Scientist: The target is the IS66 family insertion sequence element accessory protein TnpB: MEPWIMLFNSFSGLHVYLYRQPTDMRKSFEGLSGIVSSALDANPLSGDVFVFLNKRRDRIKLMLWDRDGFWIFYKRLEKGTFQLPAIDSSMDAVELSYDMLWLMIAGIDSNFIKRRPRYVLKNGTTC

The starting nanobody, numbered sequentially along its chain, is: QVQLVESGGGLVQPGRSLRLSCAASGYTFSSFGMAWYRQAPGKQRELVASIGRNKPPKYADSVKGRFTISRDNGKNTVYLQMNSLKPEDTAVYYCNVKGFDYWGQGTQVTVSS

Backbone model:
Amino acid sequence: MEPWIMLFNSFSGLHVYLYRQPTDMRKSFEGLSGIVSSALDANPLSGDVFVFLNKRRDRIKLMLWDRDGFWIFYKRLEKGTFQLPAIDSSMDAVELSYDMLWLMIAGIDSNFIKRRPRYVLKNGTTC
Amino acid sequence: QVQLVESGGGLVQPGRSLRLSCAASGYTFSSFGMAWYRQAPGKQRELVASIGRNKPPKYADSVKGRFTISRDNGKNTVYLQMNSLKPEDTAVYYCNVKGFDYWGQGTQVTVSS
Repeated sequence: MEPWIMLFNSFSGLHVYLYRQPTDMRKSFEGLSGIVSSALDANPLSGDVFVFLNKRRDRIKLMLWDRDGFWIFYKRLEKGTFQLPAIDSSMDAVELSYDMLWLMIAGIDSNFIKRRPRYVLKNGTTC
Repeated sequence: QVQLVESGGGLVQPGRSLRLSCAASGYTFSSFGMAWYRQAPGKQRELVASIGRNKPPKYADSVKGRFTISRDNGKNTVYLQMNSLKPEDTAVYYCNVKGFDYWGQGTQVTVSS
């Protein structure tokens, strides 16, 4: 089983937050958790996924606290860039849906995708 | 899903007090800062007060000394105590998860004779 498939399935029940400011990818555990705690005034130990991109948008880090430690998942594109979703907000962080995160990682331009209607159950709380 | 529900707004006379509440759910409340914003008709939304996870409260200059923000992590609730209300405090007040794009529906505060 591919490790990254299992990883992304684990994210489907978590809040995923994109930090919108360019981030220096030399930052690791202390630097990235420092952004979460000081710039976002949030708890880096919350168990949520925090996503960071560099200025060129060819490097991405995803960080989360998992029971007794941090995970950082780091990907460098050898060609191309990650496409930021079109977001009408002035806030420093925005929540990404699991679908939007997948599209961004897969290199699919979410700005040109039209979501088709689907039936939604009345008590469908999605985690 | 994140939900923020404001309450406590109303019509009051100048010089009186109101206490706004914002009940939060759908996320770990204690892990984030909270803020109150307000928006008067025809004006841009402005920060009124914020309170950090571990940082002291901050206030807009126009409300310092009159408004107090507080939080109760046991009740997942943030409060705005508004004393010495003035007509210029008339606005829709919004609860916000500080720094994030999560907003309540707002509660109307009207200060008028």

Colleague: All structures and binding effects here are computed rather than measured, and they may be mistaken.

Scientist: What does F100→L do in the binder's CDR3?

Colleague: Predicted binding is essentially unchanged. F100 lies against the target's Y17, L40, A42 and A93, while the smaller leucine retains only Y17 and A93. The binder's S31 also loses its side-chain hydrogen bond and packing with target N43. A nonpolar substitute seems tolerable, but the starting design remains the incumbent.

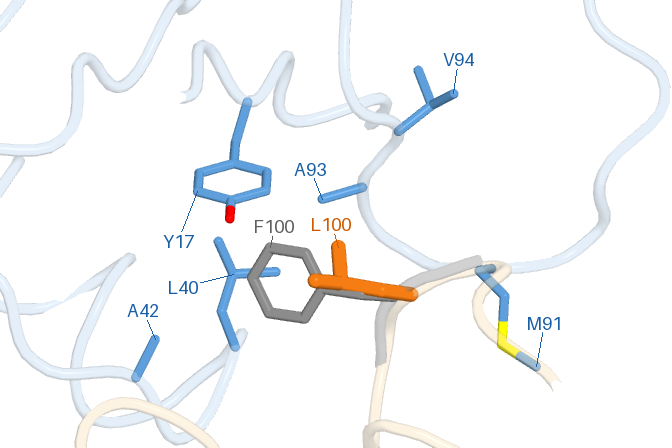
F100→L near target Y17, L40, A42 and A93, with the old side chain gray, the new one orange and target residues blue. These views use one predicted model apiece and draw its polar contacts as dashes; a bond that most other predictions lack is treated as absent in the text.

Scientist: And the same substitution in CDR1, F32→L?

Colleague: That is expected to hurt. F32 rests on the target's Y17 and A42, and with leucine the binder cannot be placed reliably. A flat aromatic ring may cover that surface better than a branched side chain. F32 stays.

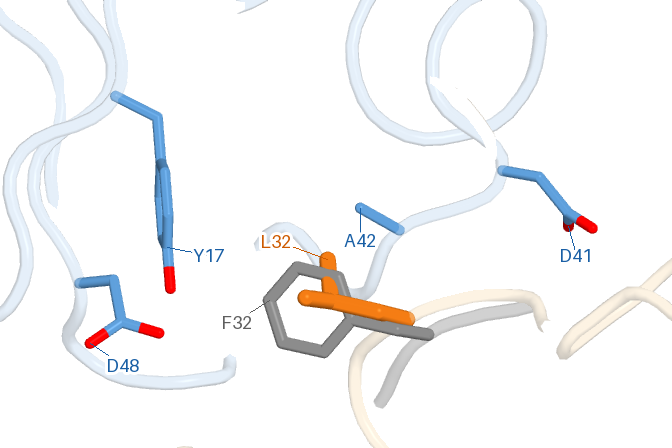
F32→L with target Y17, D41, A42 and D48.

Scientist: What about K98→N in CDR3?

Colleague: The prediction is about level with the incumbent, so lysine stays. K98 forms a salt bridge with target D41, whereas the shorter, neutral asparagine only grazes target L40 and D41. This suggests the charge pair contributes little overall, perhaps because both charges must shed water to form it.

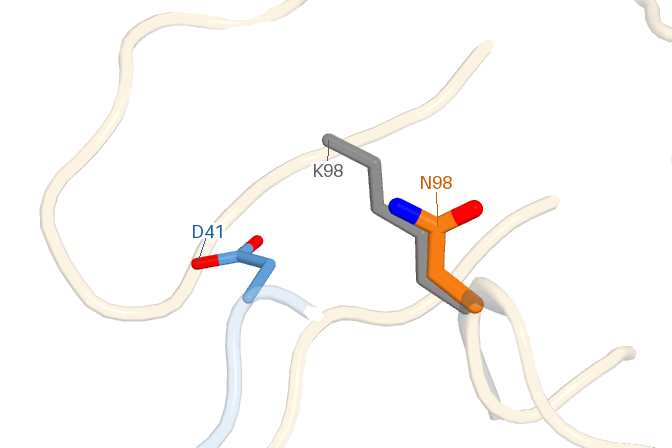
K98→N beside target D41.

Scientist: How does G52→V fare in CDR2?

Colleague: It comes out far behind in the prediction. Glycine makes only marginal contact with target D41, and the valine variant has no dependable modelled arrangement. A branched, nonpolar group may sit poorly beside that carboxylate, or it may disturb the loop.

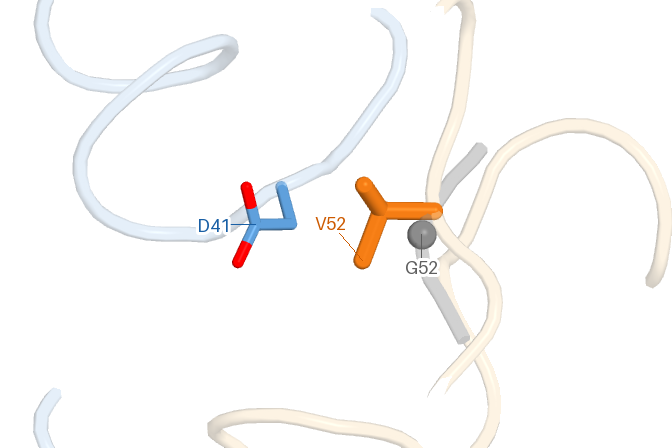
G52→V beside target D41.

Scientist: Suppose G26→S in CDR1 comes together with Y102→W in CDR3.

Colleague: The pair is computed to be unfavorable. In the incumbent, the backbone of G26 hydrogen-bonds to target H15, while Y102 lies against target Y17 and E95 and hydrogen-bonds to the latter. Serine restricts backbone freedom, and tryptophan is larger and lacks the hydroxyl. The variant's position on the target is uncertain, and neither mutation can be blamed individually.

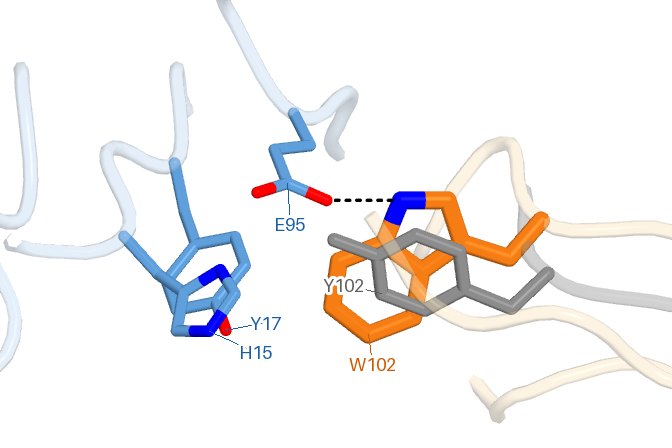
Y102→W with target H15, Y17 and E95.

Scientist: What happens with G52→H?

Colleague: Predicted binding stays about the same. Where glycine hardly reaches target D41, histidine presses against it and forms a hydrogen bond. Meanwhile, the binder's K98 loses its salt bridge to D41, and its K55 loses a hydrogen bond to the backbone of target S38. Gains and losses may cancel, and bulk alone seems not to explain the valine result. The incumbent stands.

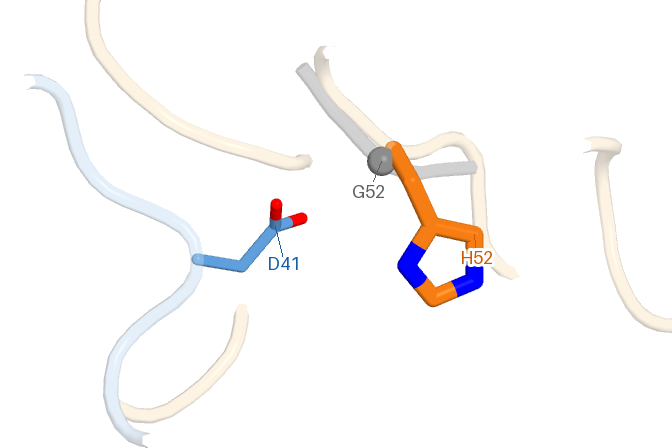
G52→H beside target D41.

Scientist: And an acid there, G52→E?

Colleague: That is expected to hurt a great deal. Glycine's faint contact with target D41 gives way to a complex that cannot be modelled with confidence. Repulsion between carboxylates is a plausible cause. Of the replacements for glycine, only histidine, which can donate a hydrogen bond to D41, is tolerated.

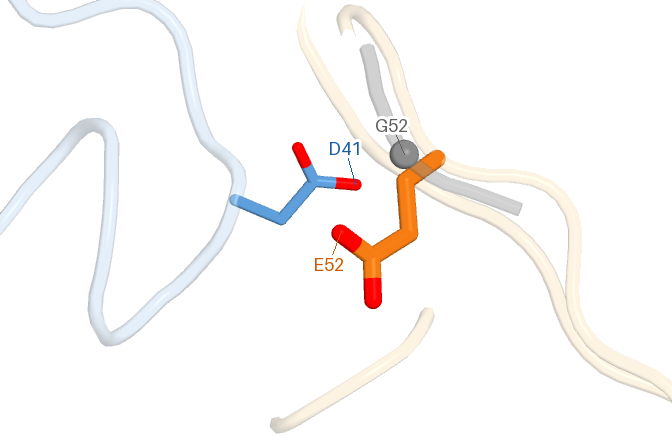
G52→E beside target D41.

Scientist: Where does K98→Y land?

Colleague: Ahead in the prediction, and it becomes the incumbent. The salt bridge to target D41 is replaced by tyrosine resting against that residue, and the binder's D101 gains contact with target M91. As with asparagine, the positive charge appears dispensable. The ring may additionally help seat CDR3 against the target.

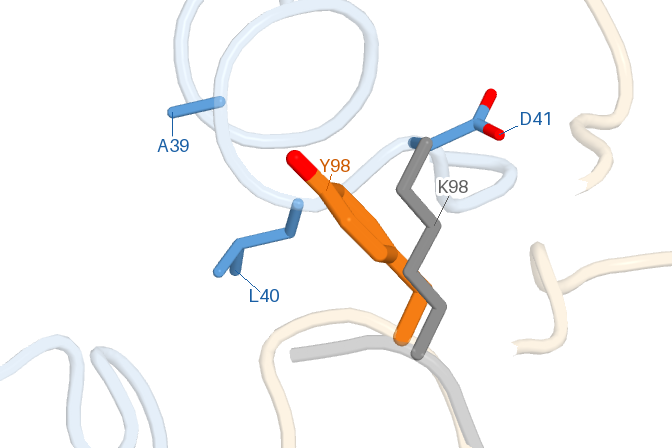
K98→Y with target A39, L40 and D41.

Scientist: With Y98 in place, what does R53→K do in CDR2?

Colleague: Predicted binding is reduced. Arginine lies along the target's A42 and N43 and hydrogen-bonds to the backbone of A42. Lysine keeps the packing but loses that bond, showing one from its own backbone to target D41 instead. Both are positive, so arginine's reach and hydrogen-bonding geometry probably matter. R53 stays.

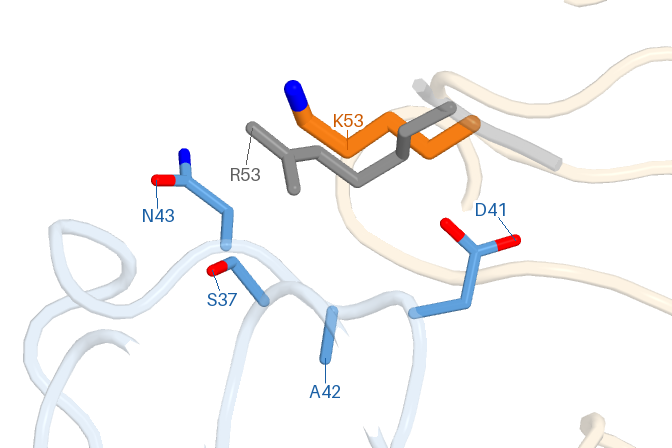
R53→K with target S37, D41, A42 and N43.

Scientist: How about G33→S in CDR1?

Colleague: It is computed to be strongly unfavorable. G33 makes a backbone-to-backbone hydrogen bond with target D41, and with serine no trustworthy placement emerges. Such a close approach may leave no room for a side chain, or may require a conformation that glycine adopts more easily.

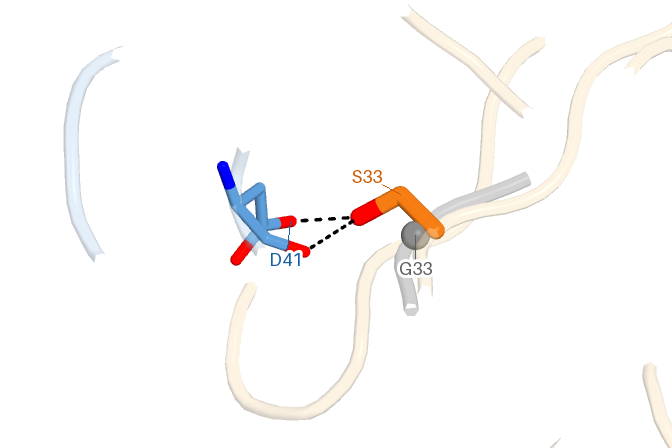
G33→S beside target D41.

Scientist: What if F32→Y and F100→M are combined?

Colleague: Together they fall far behind in the prediction. Y32 keeps phenylalanine's contacts with target Y17 and A42, adds target F50 and hydrogen-bonds to target D48. M100 still meets target Y17, L40 and A93 but loses A42. These contacts don't explain so large a drop, and the mutations' effects cannot be separated. Both phenylalanines stay.

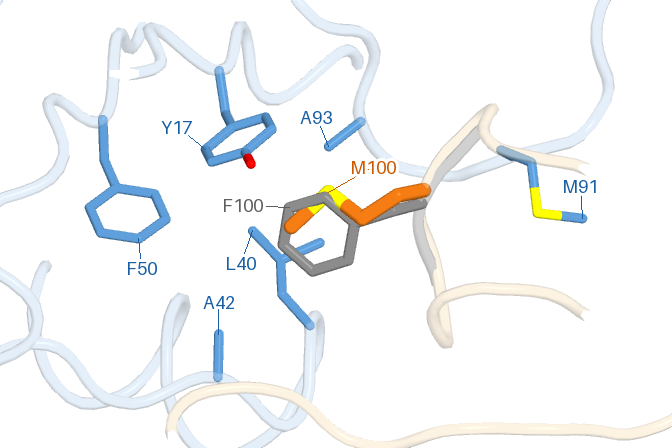
F100→M with target Y17, L40, A42, F50 and A93.

Scientist: What does D101→V do in CDR3?

Colleague: Predicted binding is sharply reduced. In the incumbent, D101 hydrogen-bonds to target S89, lies against target S89, M91 and V94, and pairs its backbone with that of target A93. The valine variant has no well-defined placement. Valine cannot make the side-chain hydrogen bond, and may be too short to compensate with nonpolar contact.

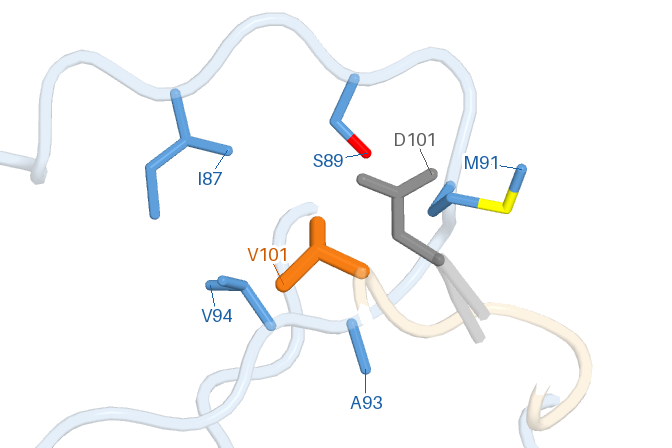
D101→V with target I87, S89, M91, A93 and V94.

Scientist: And nearby, G99→K?

Colleague: That is expected to help, and the variant takes over as incumbent. Glycine offers backbone hydrogen bonds to target D92 and A93. Lysine preserves them, lays its side chain against target L40 and D92, and forms a salt bridge with D92. The binder's Y98 loses its contact with target D41. Lysine probably suits a site with both a nonpolar neighbor for its stem and an acid for its tip.

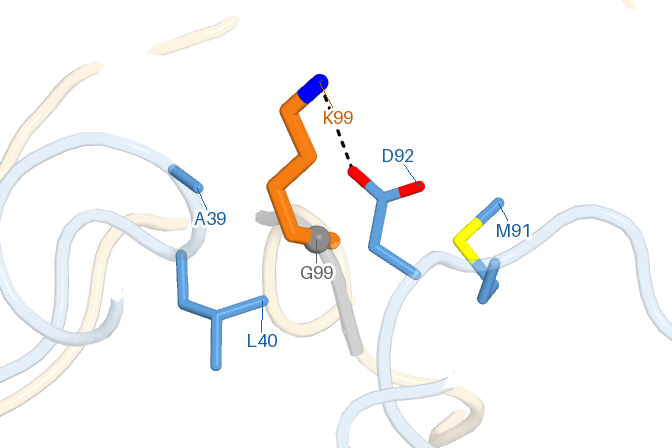
G99→K with target A39, L40, M91 and D92.

Scientist: On that background, how does D101→Y do?

Colleague: It comes out behind in the prediction and is not kept. Tyrosine retains the backbone bond to target A93 and the contacts with target M91 and V94, but loses both the hydrogen bond and the packing with target S89. In this setting, the ring apparently does not repay that loss.

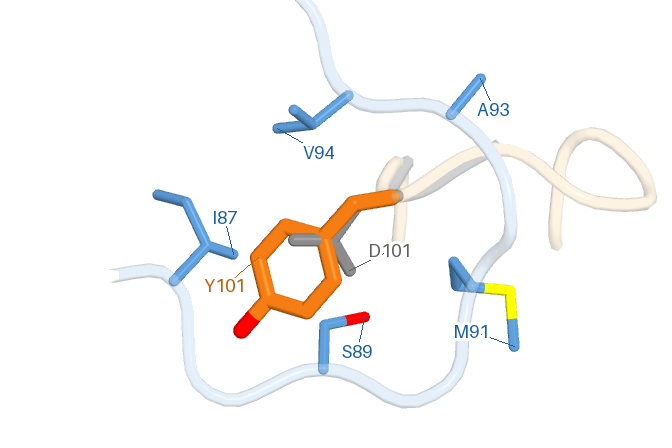
D101→Y with target I87, S89, M91, A93 and V94.

Scientist: What about D101→Y together with Y102→L?

Colleague: Predicted binding is improved, making this the incumbent. Y101 lacks aspartate's hydrogen bond to target S89, but now spreads across target I87, S89, M91 and V94 while keeping the backbone bond to A93. L102 gives up tyrosine's hydrogen bond to target E95 and only brushes Y17 and E95. The binder's framework Y37 also gains contact with target M91.

Since D101→Y alone is unfavorable in the prediction, Y102→L makes the difference, perhaps by letting the neighboring ring settle more fully. Whether leucine would help without Y101 is unknown.

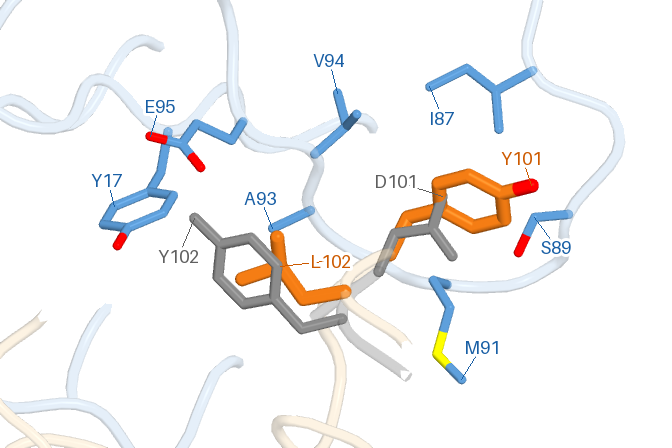
D101→Y and Y102→L with target Y17, I87, S89, M91, V94 and E95.

Scientist: Back in CDR1, what is the effect of G26→D?

Colleague: It is computed to be unfavorable, so glycine stays. The backbone hydrogen bond to target H15 is replaced by one from the aspartate side chain, and the binder's V2 gains contact with H15. That doesn't obviously account for the decline, though the loop may prefer glycine's flexibility.

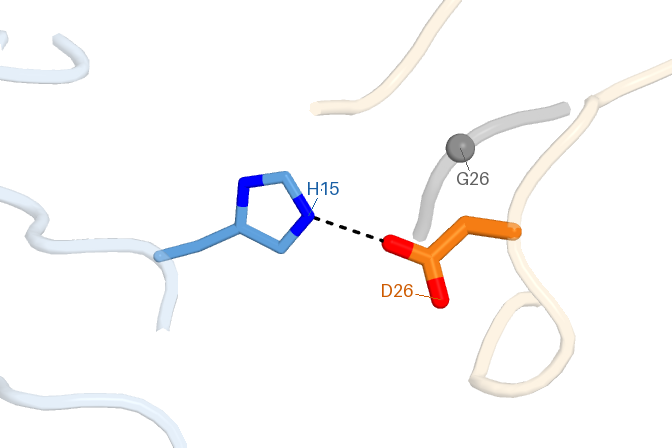
G26→D beside target H15.

Scientist: What happens on reverting with K99→G?

Colleague: The variant falls far behind in the prediction and cannot be positioned reliably. Glycine removes the side chain that lies against target L40 and forms the salt bridge with target D92. This supports the idea that lysine anchors CDR3, so it stays.

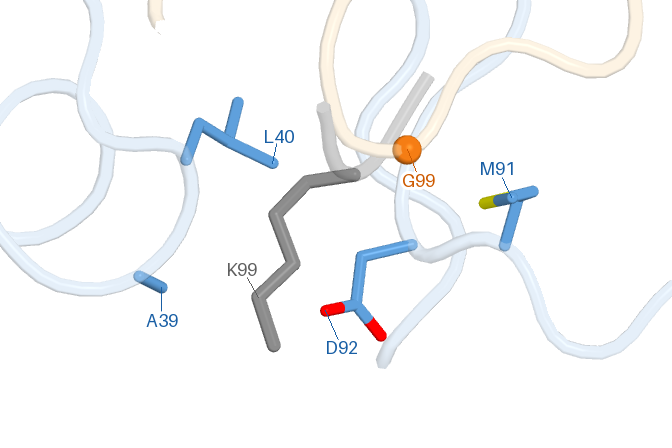
K99→G, laid onto the earlier design's pose, with target A39, L40, M91 and D92.

Scientist: And L102→V?

Colleague: That is expected to hurt. Leucine touches target Y17 and E95 only lightly, and valine makes no consistent target contact. Losing so little may not be the whole reason; valine's branching next to the backbone could also alter the loop. Leucine stays.

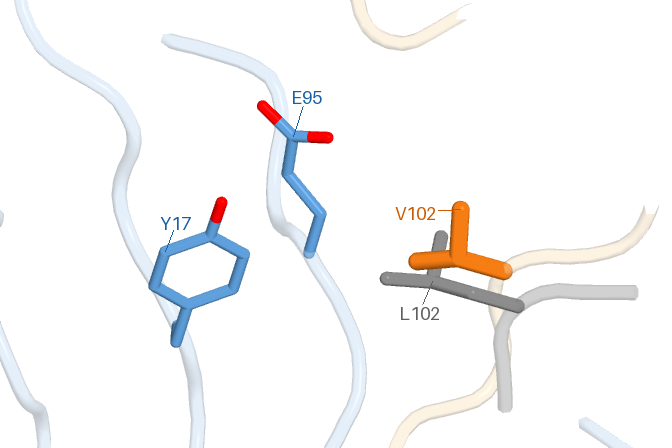
L102→V with target Y17 and E95.

Scientist: Which design is best overall?

Colleague: The incumbent carrying K98→Y, G99→K, D101→Y and Y102→L, all in CDR3. Its predicted binding is much improved over the start, and its interface is modelled with confidence. Its sequence is: QVQLVESGGGLVQPGRSLRLSCAASGYTFSSFGMAWYRQAPGKQRELVASIGRNKPPKYADSVKGRFTISRDNGKNTVYLQMNSLKPEDTAVYYCNVYKFYLWGQGTQVTVSS

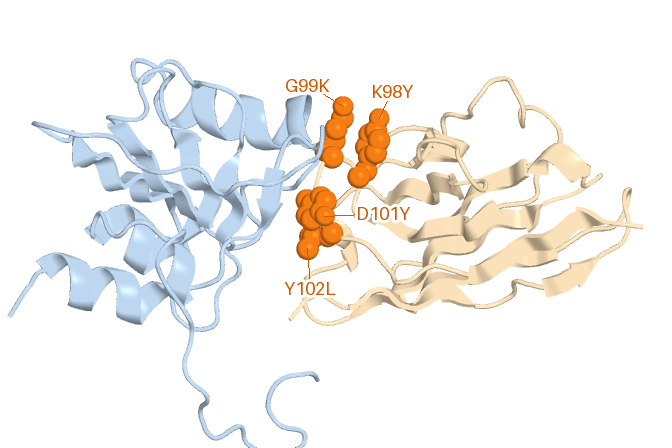
The whole final complex, with the target pale blue, the binder pale orange and the side chains that differ from the start as orange spheres.

Scientist: So what does this target want from a binder?

Colleague: The predictions favor a CDR3 whose backbone pairs with target D92 and A93, with lysine at binder position 99 to meet the target's L40 and D92. They favor tyrosine at 101 over the target's I87, S89, M91 and V94, when accompanied by leucine at 102. The binder's framework Y37 and W103 also meet target M91. Tyrosine is preferred at 98, although it has no clear target contact in the final model.

The binder's F32 and F100 cover the target's Y17 and A42, with leucine tolerated at 100 but not at 32. Binder S31 and G33 pair their backbones with target N43 and D41, G26 bonds to target H15, and arginine at 53 reaches the backbone of target A42.

The predictions argue against replacing the binder's G26 or G33, and against valine or glutamate at 52, lysine at 53, glycine at 99, valine at 101 or 102, and Y32 combined with M100. They also suggest judging neighboring mutations together, since an extra hydrogen bond or contact alone does not reliably improve predicted binding.